# Designing a minibinder for a Moraxellaceae AMP-binding enzyme domain

The target was an AMP-binding enzyme C-terminal domain-containing protein from Moraxellaceae.

Target sequence: MASSILPSDYAVTDEDGYFYILGRTDDVINVAGHRIGTQEIEEAISTHPKMAECAVVGIQDELKGELPIAFCVLKDQSQVETTENRFRIEQQVIGAVVKSLGGIARPAAIYFPQALPKTRSGKILRRSIRALAEDRPTGDMSTLDNPAAIDAIKQSMKDY

Starting binder sequence: EEEEDREFFDEARAYLRRIAYNFRLYRRRRRSGNEEVLEYIEERIRRILEELEELFREWLRRR

The predicted pose of the binder on its target:
């Protein structure tokens, strides 16, 4: 009989037997005293049919508070070529987050970069995104696989 | 009742900080002079204010 034990850090099953990888459970932001997992916000955003991928970061805005900021890559980037359509999509995404998680999780803004910075293994470099969102140096980027994504993040914030 | 009031005040503070973030963004963009971007940020702020107003009205109904 073969063992079915898997590393606990990488997998869990739900009540239906569905298998999923445990993510970044320690990526938690403090919004007005409420601890919110950025993964939860990302999951709510990912329900939008036009979404390819997203990254949510918490930026320090004042004393001890954080604000969620979302960076969303659409399946079709032409959807954000006009300001009217960009705004409509932003409001749809915000609505999905508020419906799922409540107003406490509401992003302060949503940006639509053409790409997210990643490692070769596909891990999104959220610390780098946070630093860019806070207009700070990104630090060590030796693992970055797609340098053009840094400019994509910067450009998405300059546009709106 | 006391718990419900705390949740409202926490959420309201979070909304005010989102407004403040967007006001800072607006001021930064004024130096660049792009009218379309400025109108976009103005509309974002209006939507946040509308949401905050509805939150406040719901809280008043429960009192």
């Amino acid at each position: 009989m073969a063992s079915s034990i898997l590393p606990s850090d990488y997998a869990v099953t739900d009540e239906d037997g569905y298998f999923y990888i445990l993510g970044r459970t320690d990526d938690v932001i403090n919004v007005a005293g409420h601890r919110i997992g950025t993964q939860e916000i990302e999951e709510a955003i990912s329900t939008h049919p036009k979404m390819a991928e997203c990254a949510v970061v918490g930026i320090q805005d004042e004393l001890k508070g954080e604000l969620p900021i979302a960076f969303c890559v659409l399946k079709d980037q032409s959807q954000v070529e006009t300001t009217e359509n960009r705004f409509r999509i932003e409001q749809q995404v915000i609505g999905a987050v508020v419906k799922s998680l409540g107003g406490i999780a509401r992003p302060a803004a949503i940006y639509f970069p053409q790409a997210l910075p990643k490692t070769r293994s596909g891990k999104i470099l959220r610390r780098s995104i946070r630093a860019l969102a806070e207009d700070r140096p990104t630090g060590d980027m030796s693992t970055l696989d797609n340098p053009a994504a840094i400019d994509a993040i910067k450009q998405s914030m300059k546009d709106y | 009742e006391e718990e419900e009031d705390r949740e409202f005040f926490d959420e309201a503070r979070a909304y005010l900080r989102r407004i403040a973030y967007n006001f800072r963004l607006y001021r930064r963009r004024r130096r660049s002079g792009n009218e379309e971007v400025l109108e976009y940020i103005e509309e974002r702020i209006r939507r946040i204010l509308e949401e905050l107003e509805e939150l406040f009205r719901e809280w008043l109904r429960r009192r």

All structures and binding outcomes described here were predicted by computation rather than measured.

## The first helix and its neighbors

With R13E and R18M in place, predicted binding rose. In the binder's first helix, R18 had donated hydrogen bonds to the backbone of target G103, I104 and R106. Methionine gave these up but still packed against target R106 and A108, while binder E13 settled against target A32. Less positive charge near the target's arginine may have helped. This mutant became the parent sequence.

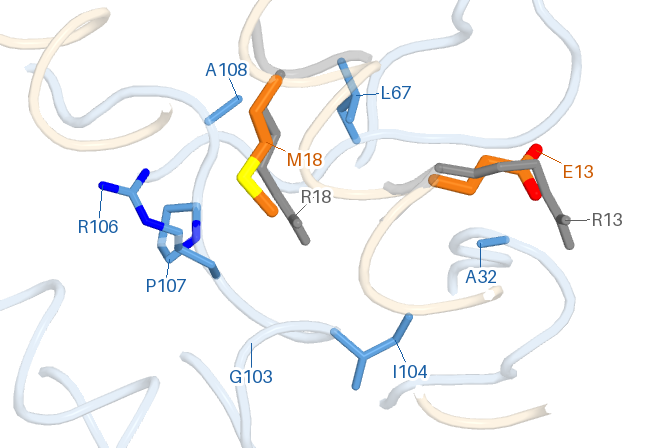
R18M and R13E near target A32, R106 and A108, with old side chains gray, new ones orange and target residues blue. Each close-up shows one of several predicted models, with close polar atoms joined by dashes; the text follows the consensus of the predictions, so the two can differ.

When E11Q, E36V and Y40L were engineered into the parent sequence, the predicted complex was far looser. Y40, in the binder's second helix, had hydrogen-bonded to target R86 and E90 and lain against F87 and Y160. Leucine, with no hydroxyl, reached only target T83 and Y160. The replacements at 11 and 36 also removed hydrogen bonds, to target G103 and T83 respectively. The mutant was discarded.

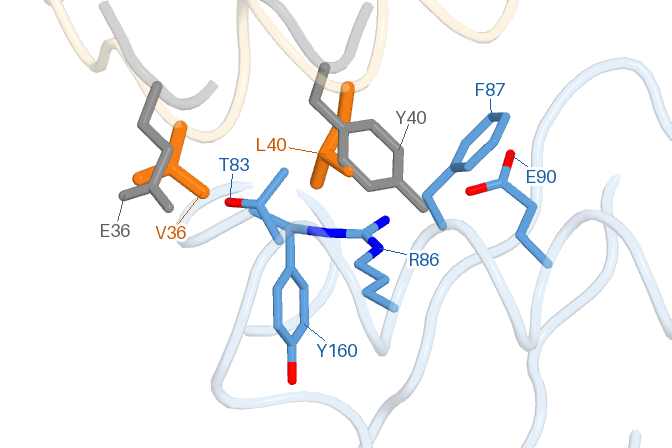
Y40L and E36V beside target T83, R86, F87, E90 and Y160.

The binder bearing R17Y, E43R and I48L was predicted to engage the target about as tightly as the parent sequence, which was retained. Tyrosine lost the salt bridge from binder R17 to target D61, whereas binder R43 gained one to target E84, perhaps in compensation. Leucine at 48 rested on target R106 as isoleucine had.

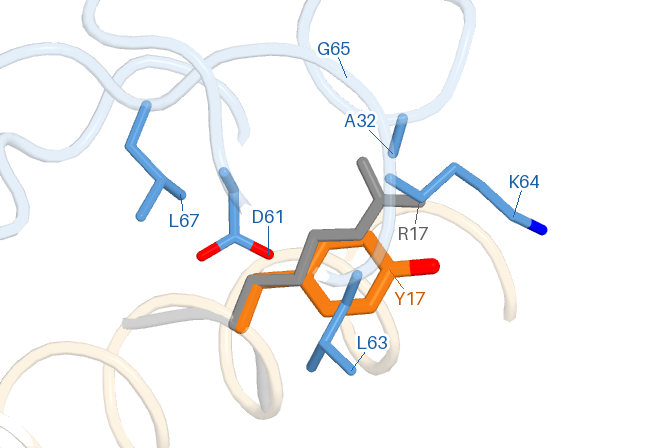
R17Y beside target D61, L63, K64 and L67.

For Y15W with V37A, the prediction was much weaker binding, and neither was kept. Tryptophan preserved the packing on target G103 and R106 and hydrogen-bonded to the G103 backbone, but binder E11 lost its own bond there. Alanine at 37 scarcely reached target D159 and Y160, which valine had packed against.

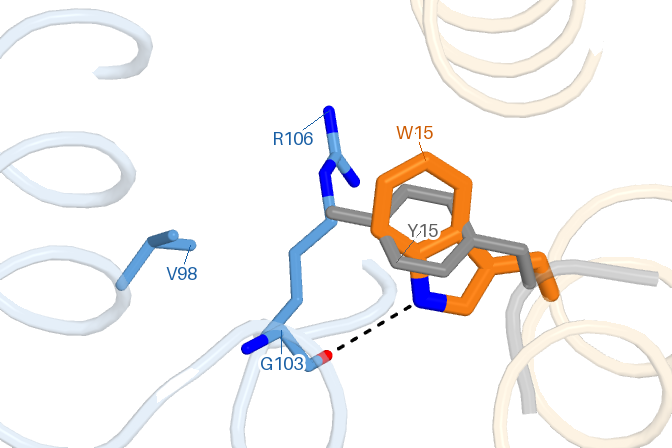
Y15W near target V98, G103 and R106.

## The target's C-terminus and the surface around F87 and R106

Introducing R29M and R47H sharply lowered predicted affinity, and the mutant was dropped. No reliable binding arrangement emerged. In the parent sequence, R29 had hydrogen-bonded to the backbone of target M157 and Y160, which a methionine side chain cannot do, and R47 had lain against target F87 and Q91.

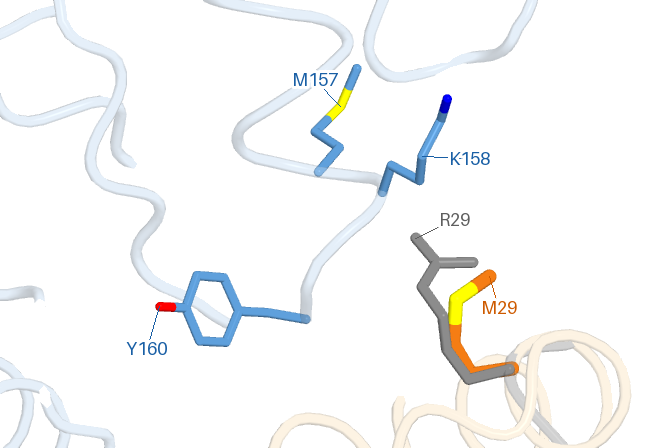
R29M, laid onto the earlier design's pose, near target M157, K158 and Y160.

With N22M and I48W in place, predicted binding fell steeply, the binder's position became uncertain, and the parent sequence stood. Methionine could not reproduce the hydrogen bond from binder N22 to the backbone of target A108. Tryptophan may also have been too bulky for the place isoleucine occupied against target R106.

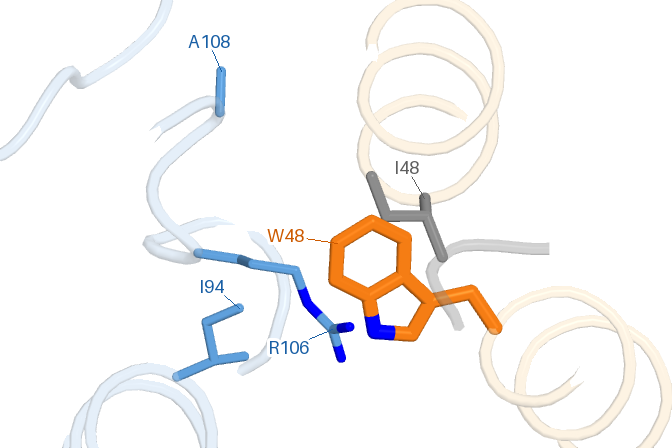
I48W near target I94, R106 and A108.

Engineering in R29H and Y40E gave a looser predicted partner, which was set aside. Glutamate formed a salt bridge with target R86 but abandoned the tyrosine's contacts with target F87, E90 and Y160. The shorter histidine lost the arginine's backbone hydrogen bonds. A new charge pair evidently did not offset these losses.

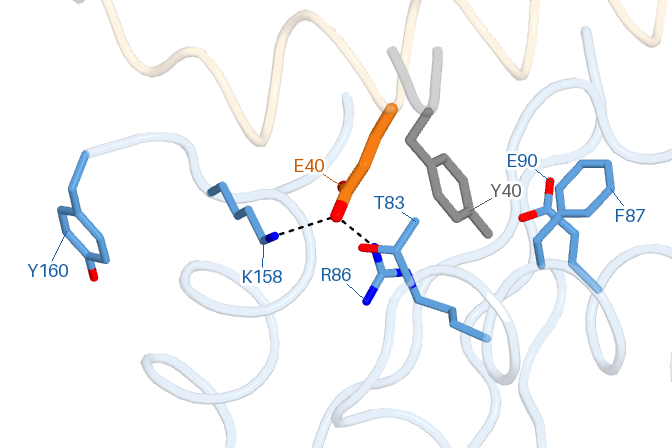
Y40E near target R86, F87, E90 and Y160.

The binder bearing M18R and R44F was expected to bind far less tightly than the parent sequence and was rejected. It could not be placed with confidence. Since M18R merely restored the starting residue, suspicion fell on R44F, which removed a salt bridge to target E90 and put a rigid ring near target A109.

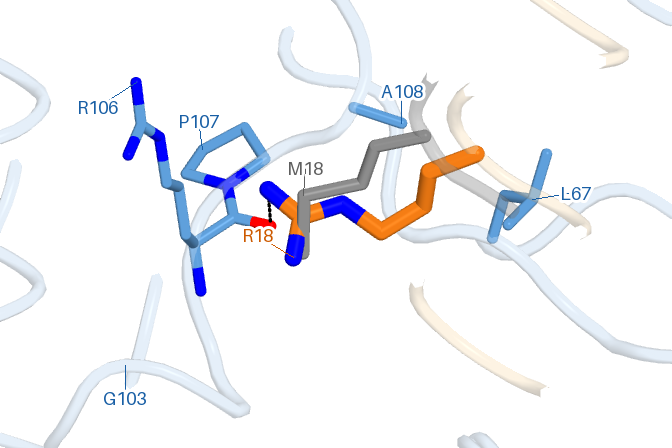
M18R near target G103, R106 and A108.

For N22I with I48D, the forecast was much poorer binding, without a dependable complex, so the parent sequence remained. Isoleucine could not supply the asparagine's hydrogen bond to target A108. Aspartate might have paired with target R106, but it sacrificed the nonpolar side chain that had packed there.

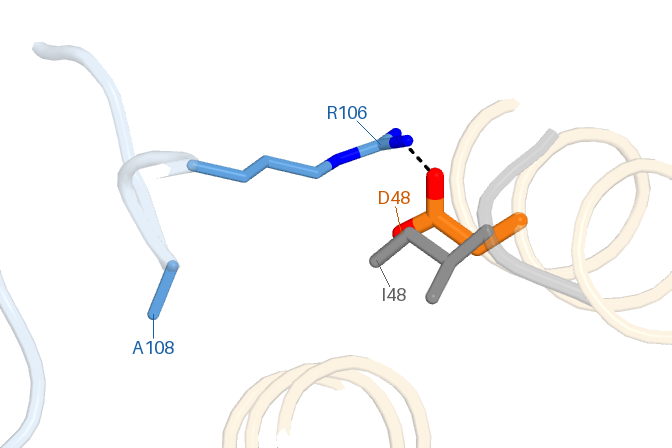
I48D beside target R106 and A108.

Introducing Y40L and R47G greatly reduced predicted affinity, and both were discarded. Leucine this time packed against target T83, R86, F87 and Y160, yet lacked the tyrosine's hydrogen bonds. Glycine left target F87 and Q91 without the arginine's cover and may have destabilized the binder's second helix.

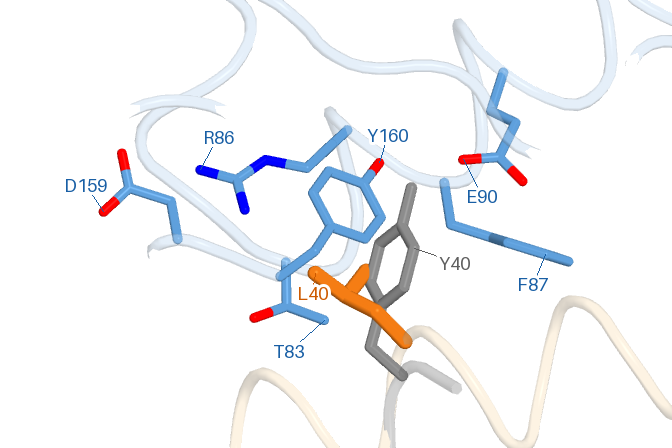
Y40L near target T83, R86, F87, E90 and Y160.

With L25F and R44M in place, modelled binding dropped sharply and no trustworthy arrangement was found, so neither was retained. Phenylalanine added bulk where binder L25 had met target Y160. Methionine resembled arginine in shape but could not pair with target E90, again suggesting that charge mattered at binder position 44.

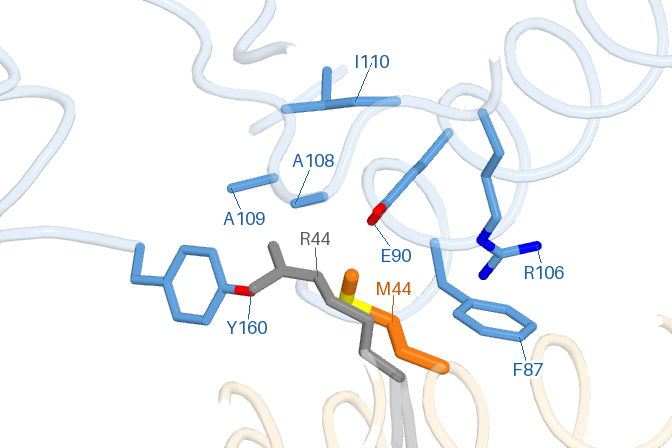
R44M near target F87, E90, A109 and Y160.

When Y40E and I48L were built in, the predicted partnership was far looser, with no credible docking, and the mutant was abandoned. I48L had appeared in a neutral mutant, so the likelier cause was exchanging the tyrosine ring for a negative charge near target E90. That did not explain why this mutant fared worse than the earlier one containing Y40E.

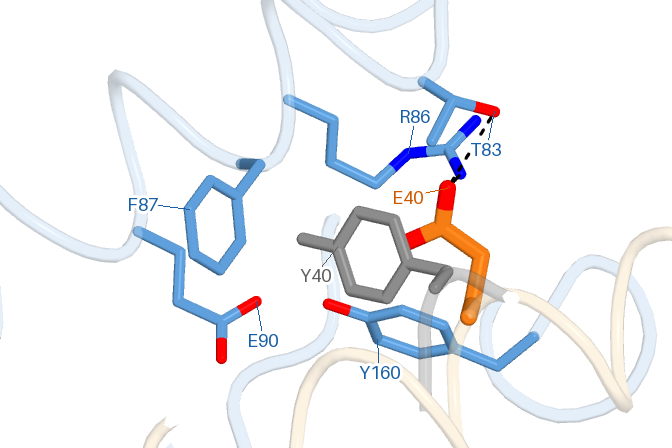
Y40E among target T83, R86, F87, E90 and Y160.

## The target's D61 loop and adjoining strands

The binder bearing R17G and E43L was predicted to engage the target more tightly than the parent sequence and took its place. Leucine offered target F87 a nonpolar neighbor, plausibly a better match than glutamate. Glycine surrendered the arginine's salt bridge to target D61 and its backbone hydrogen bonds, while binder E13 gained a salt bridge to target K64. Neither replacement could be credited alone.

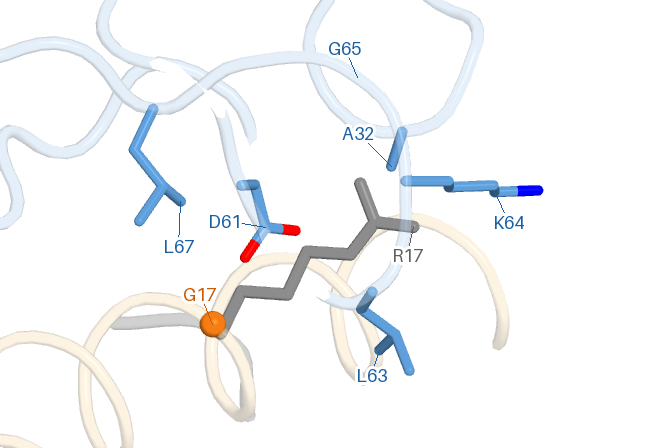
R17G beside target D61, L63, K64 and L67.

For Y21L, E36K and I48Q together, the predicted verdict was weaker binding, and the parent sequence was kept. Binder Y21 had covered target I59, I69, A108 and A109 and hydrogen-bonded to Y111; leucine reached only target I59 and L67. Lysine lost the glutamate's bond to target T83. Glutamine bonded to the backbone of target A108 instead of packing on R106, and binder E11 and Y15 lost contacts with target G103.

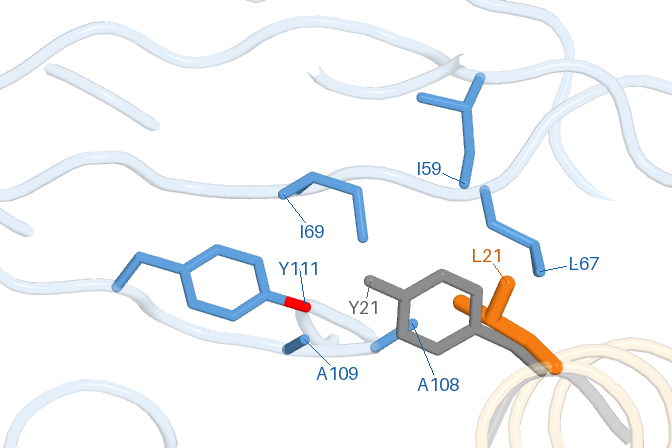
Y21L near target I59, L67, I69, A108 and Y111.

## The second helix and its neighbors

Introducing E36K, V37A and E58D raised predicted affinity, and this mutant became the parent sequence. Binder position 36 turned from target T83 to pack against D159 and Y160, hydrogen-bonding to the latter. Binder A37 rested on target D159, binder N34 bonded to target K158 and D159, and binder R29 bonded to the K158 backbone. Binder D58 made no lasting contact. E36K and V37A had each appeared in a weaker mutant; together, the small alanine may have let lysine approach the target's acidic C-terminus.

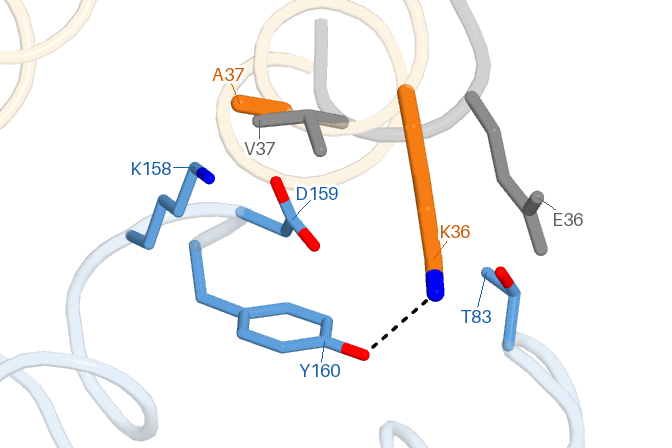
E36K and V37A near target T83, K158, D159 and Y160.

With A37K and R47M in place, predicted binding fell, and neither was carried forward. Methionine packed against target F87 and Q91, and lysine hydrogen-bonded to the backbone of target K158. However, binder R29 and N34 lost their newly gained bonds, suggesting that the long side chain disturbed this network.

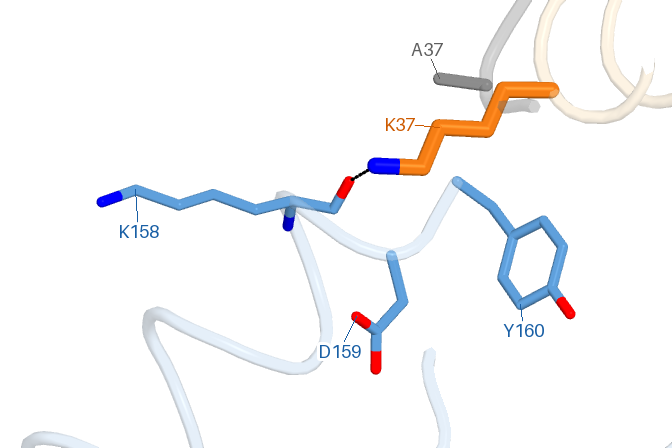
A37K beside target K158, D159 and Y160.

Engineering in F9L, R47Q and I48Q made a looser predicted partner, so the parent sequence stayed. Binder position 9 had no stable contact before or after, and Q47 lay against target F87. Binder Q48 again traded packing on target R106 for a bond to A108, and again binder E11 and Y15 lost contacts with target G103.

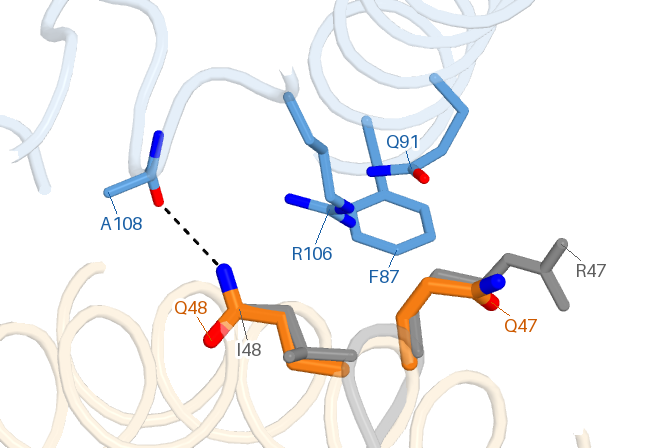
R47Q and I48Q near target F87, Q91, R106 and A108.

The binder bearing Y21L and R47Q was predicted to bind about as tightly as the parent sequence and did not replace it. Leucine lost the tyrosine's hydrogen bond to target Y111, while glutamine gained one to target Q91. Their joint tolerance pointed to I48Q as the likely liability in both mutants that carried it.

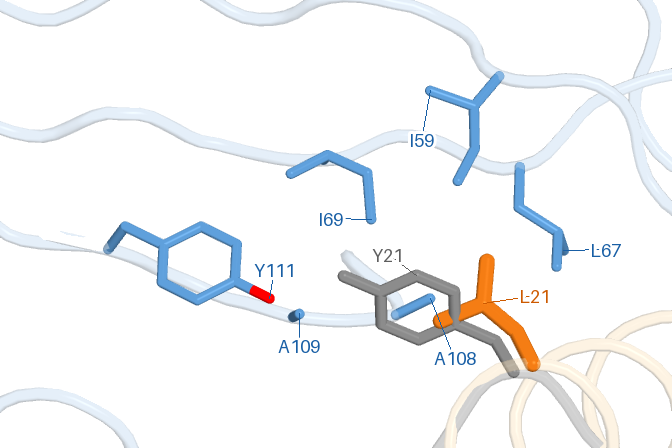
Y21L near target I59, L67, I69, A108 and Y111.

## What the predictions favored

The best design carried R13E, R17G, R18M, E36K, V37A, E43L and E58D. Its interface was modelled with confidence, and its predicted binding far exceeded that of the starting binder.

Final binder sequence: EEEEDREFFDEAEAYLGMIAYNFRLYRRRRRSGNEKALEYIELRIRRILEELEELFRDWLRRR

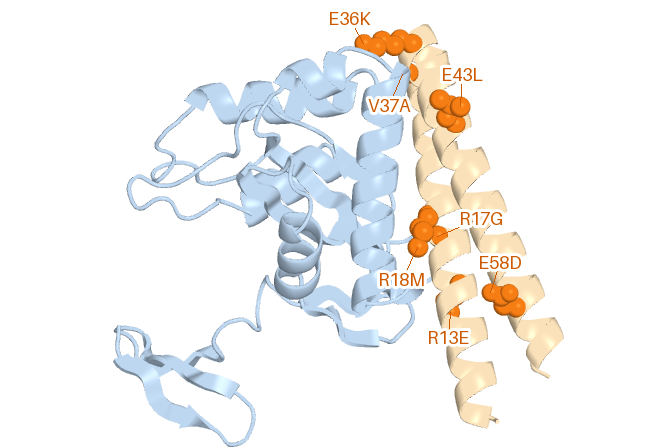
The final complex, with the target pale blue, the binder pale orange and side chains that differ from the start as orange spheres.

The predictions favored a tyrosine at binder position 40, combining ring packing with hydrogen bonds to target R86 and E90, and an arginine at 44 to pair with that glutamate. Moderately sized nonpolar side chains suited positions 18 and 48, against target R106, and position 43, against target F87. Backbone hydrogen bonds came from binder E11 to target G103 and from binder N22 to target A108, with binder Y15 packing alongside. The target's C-terminus was best met by binder R29, N34 and K36, with a small residue at 37.

Positions 17, 21 and 47 accepted some variation. The predictions disfavored mutants that removed the tyrosine at 40, put nonpolar residues at 22 or 44, gave up the arginine at 29, or made 48 bulky or polar. Because replacements were always tested in combination, these preferences remained inferences.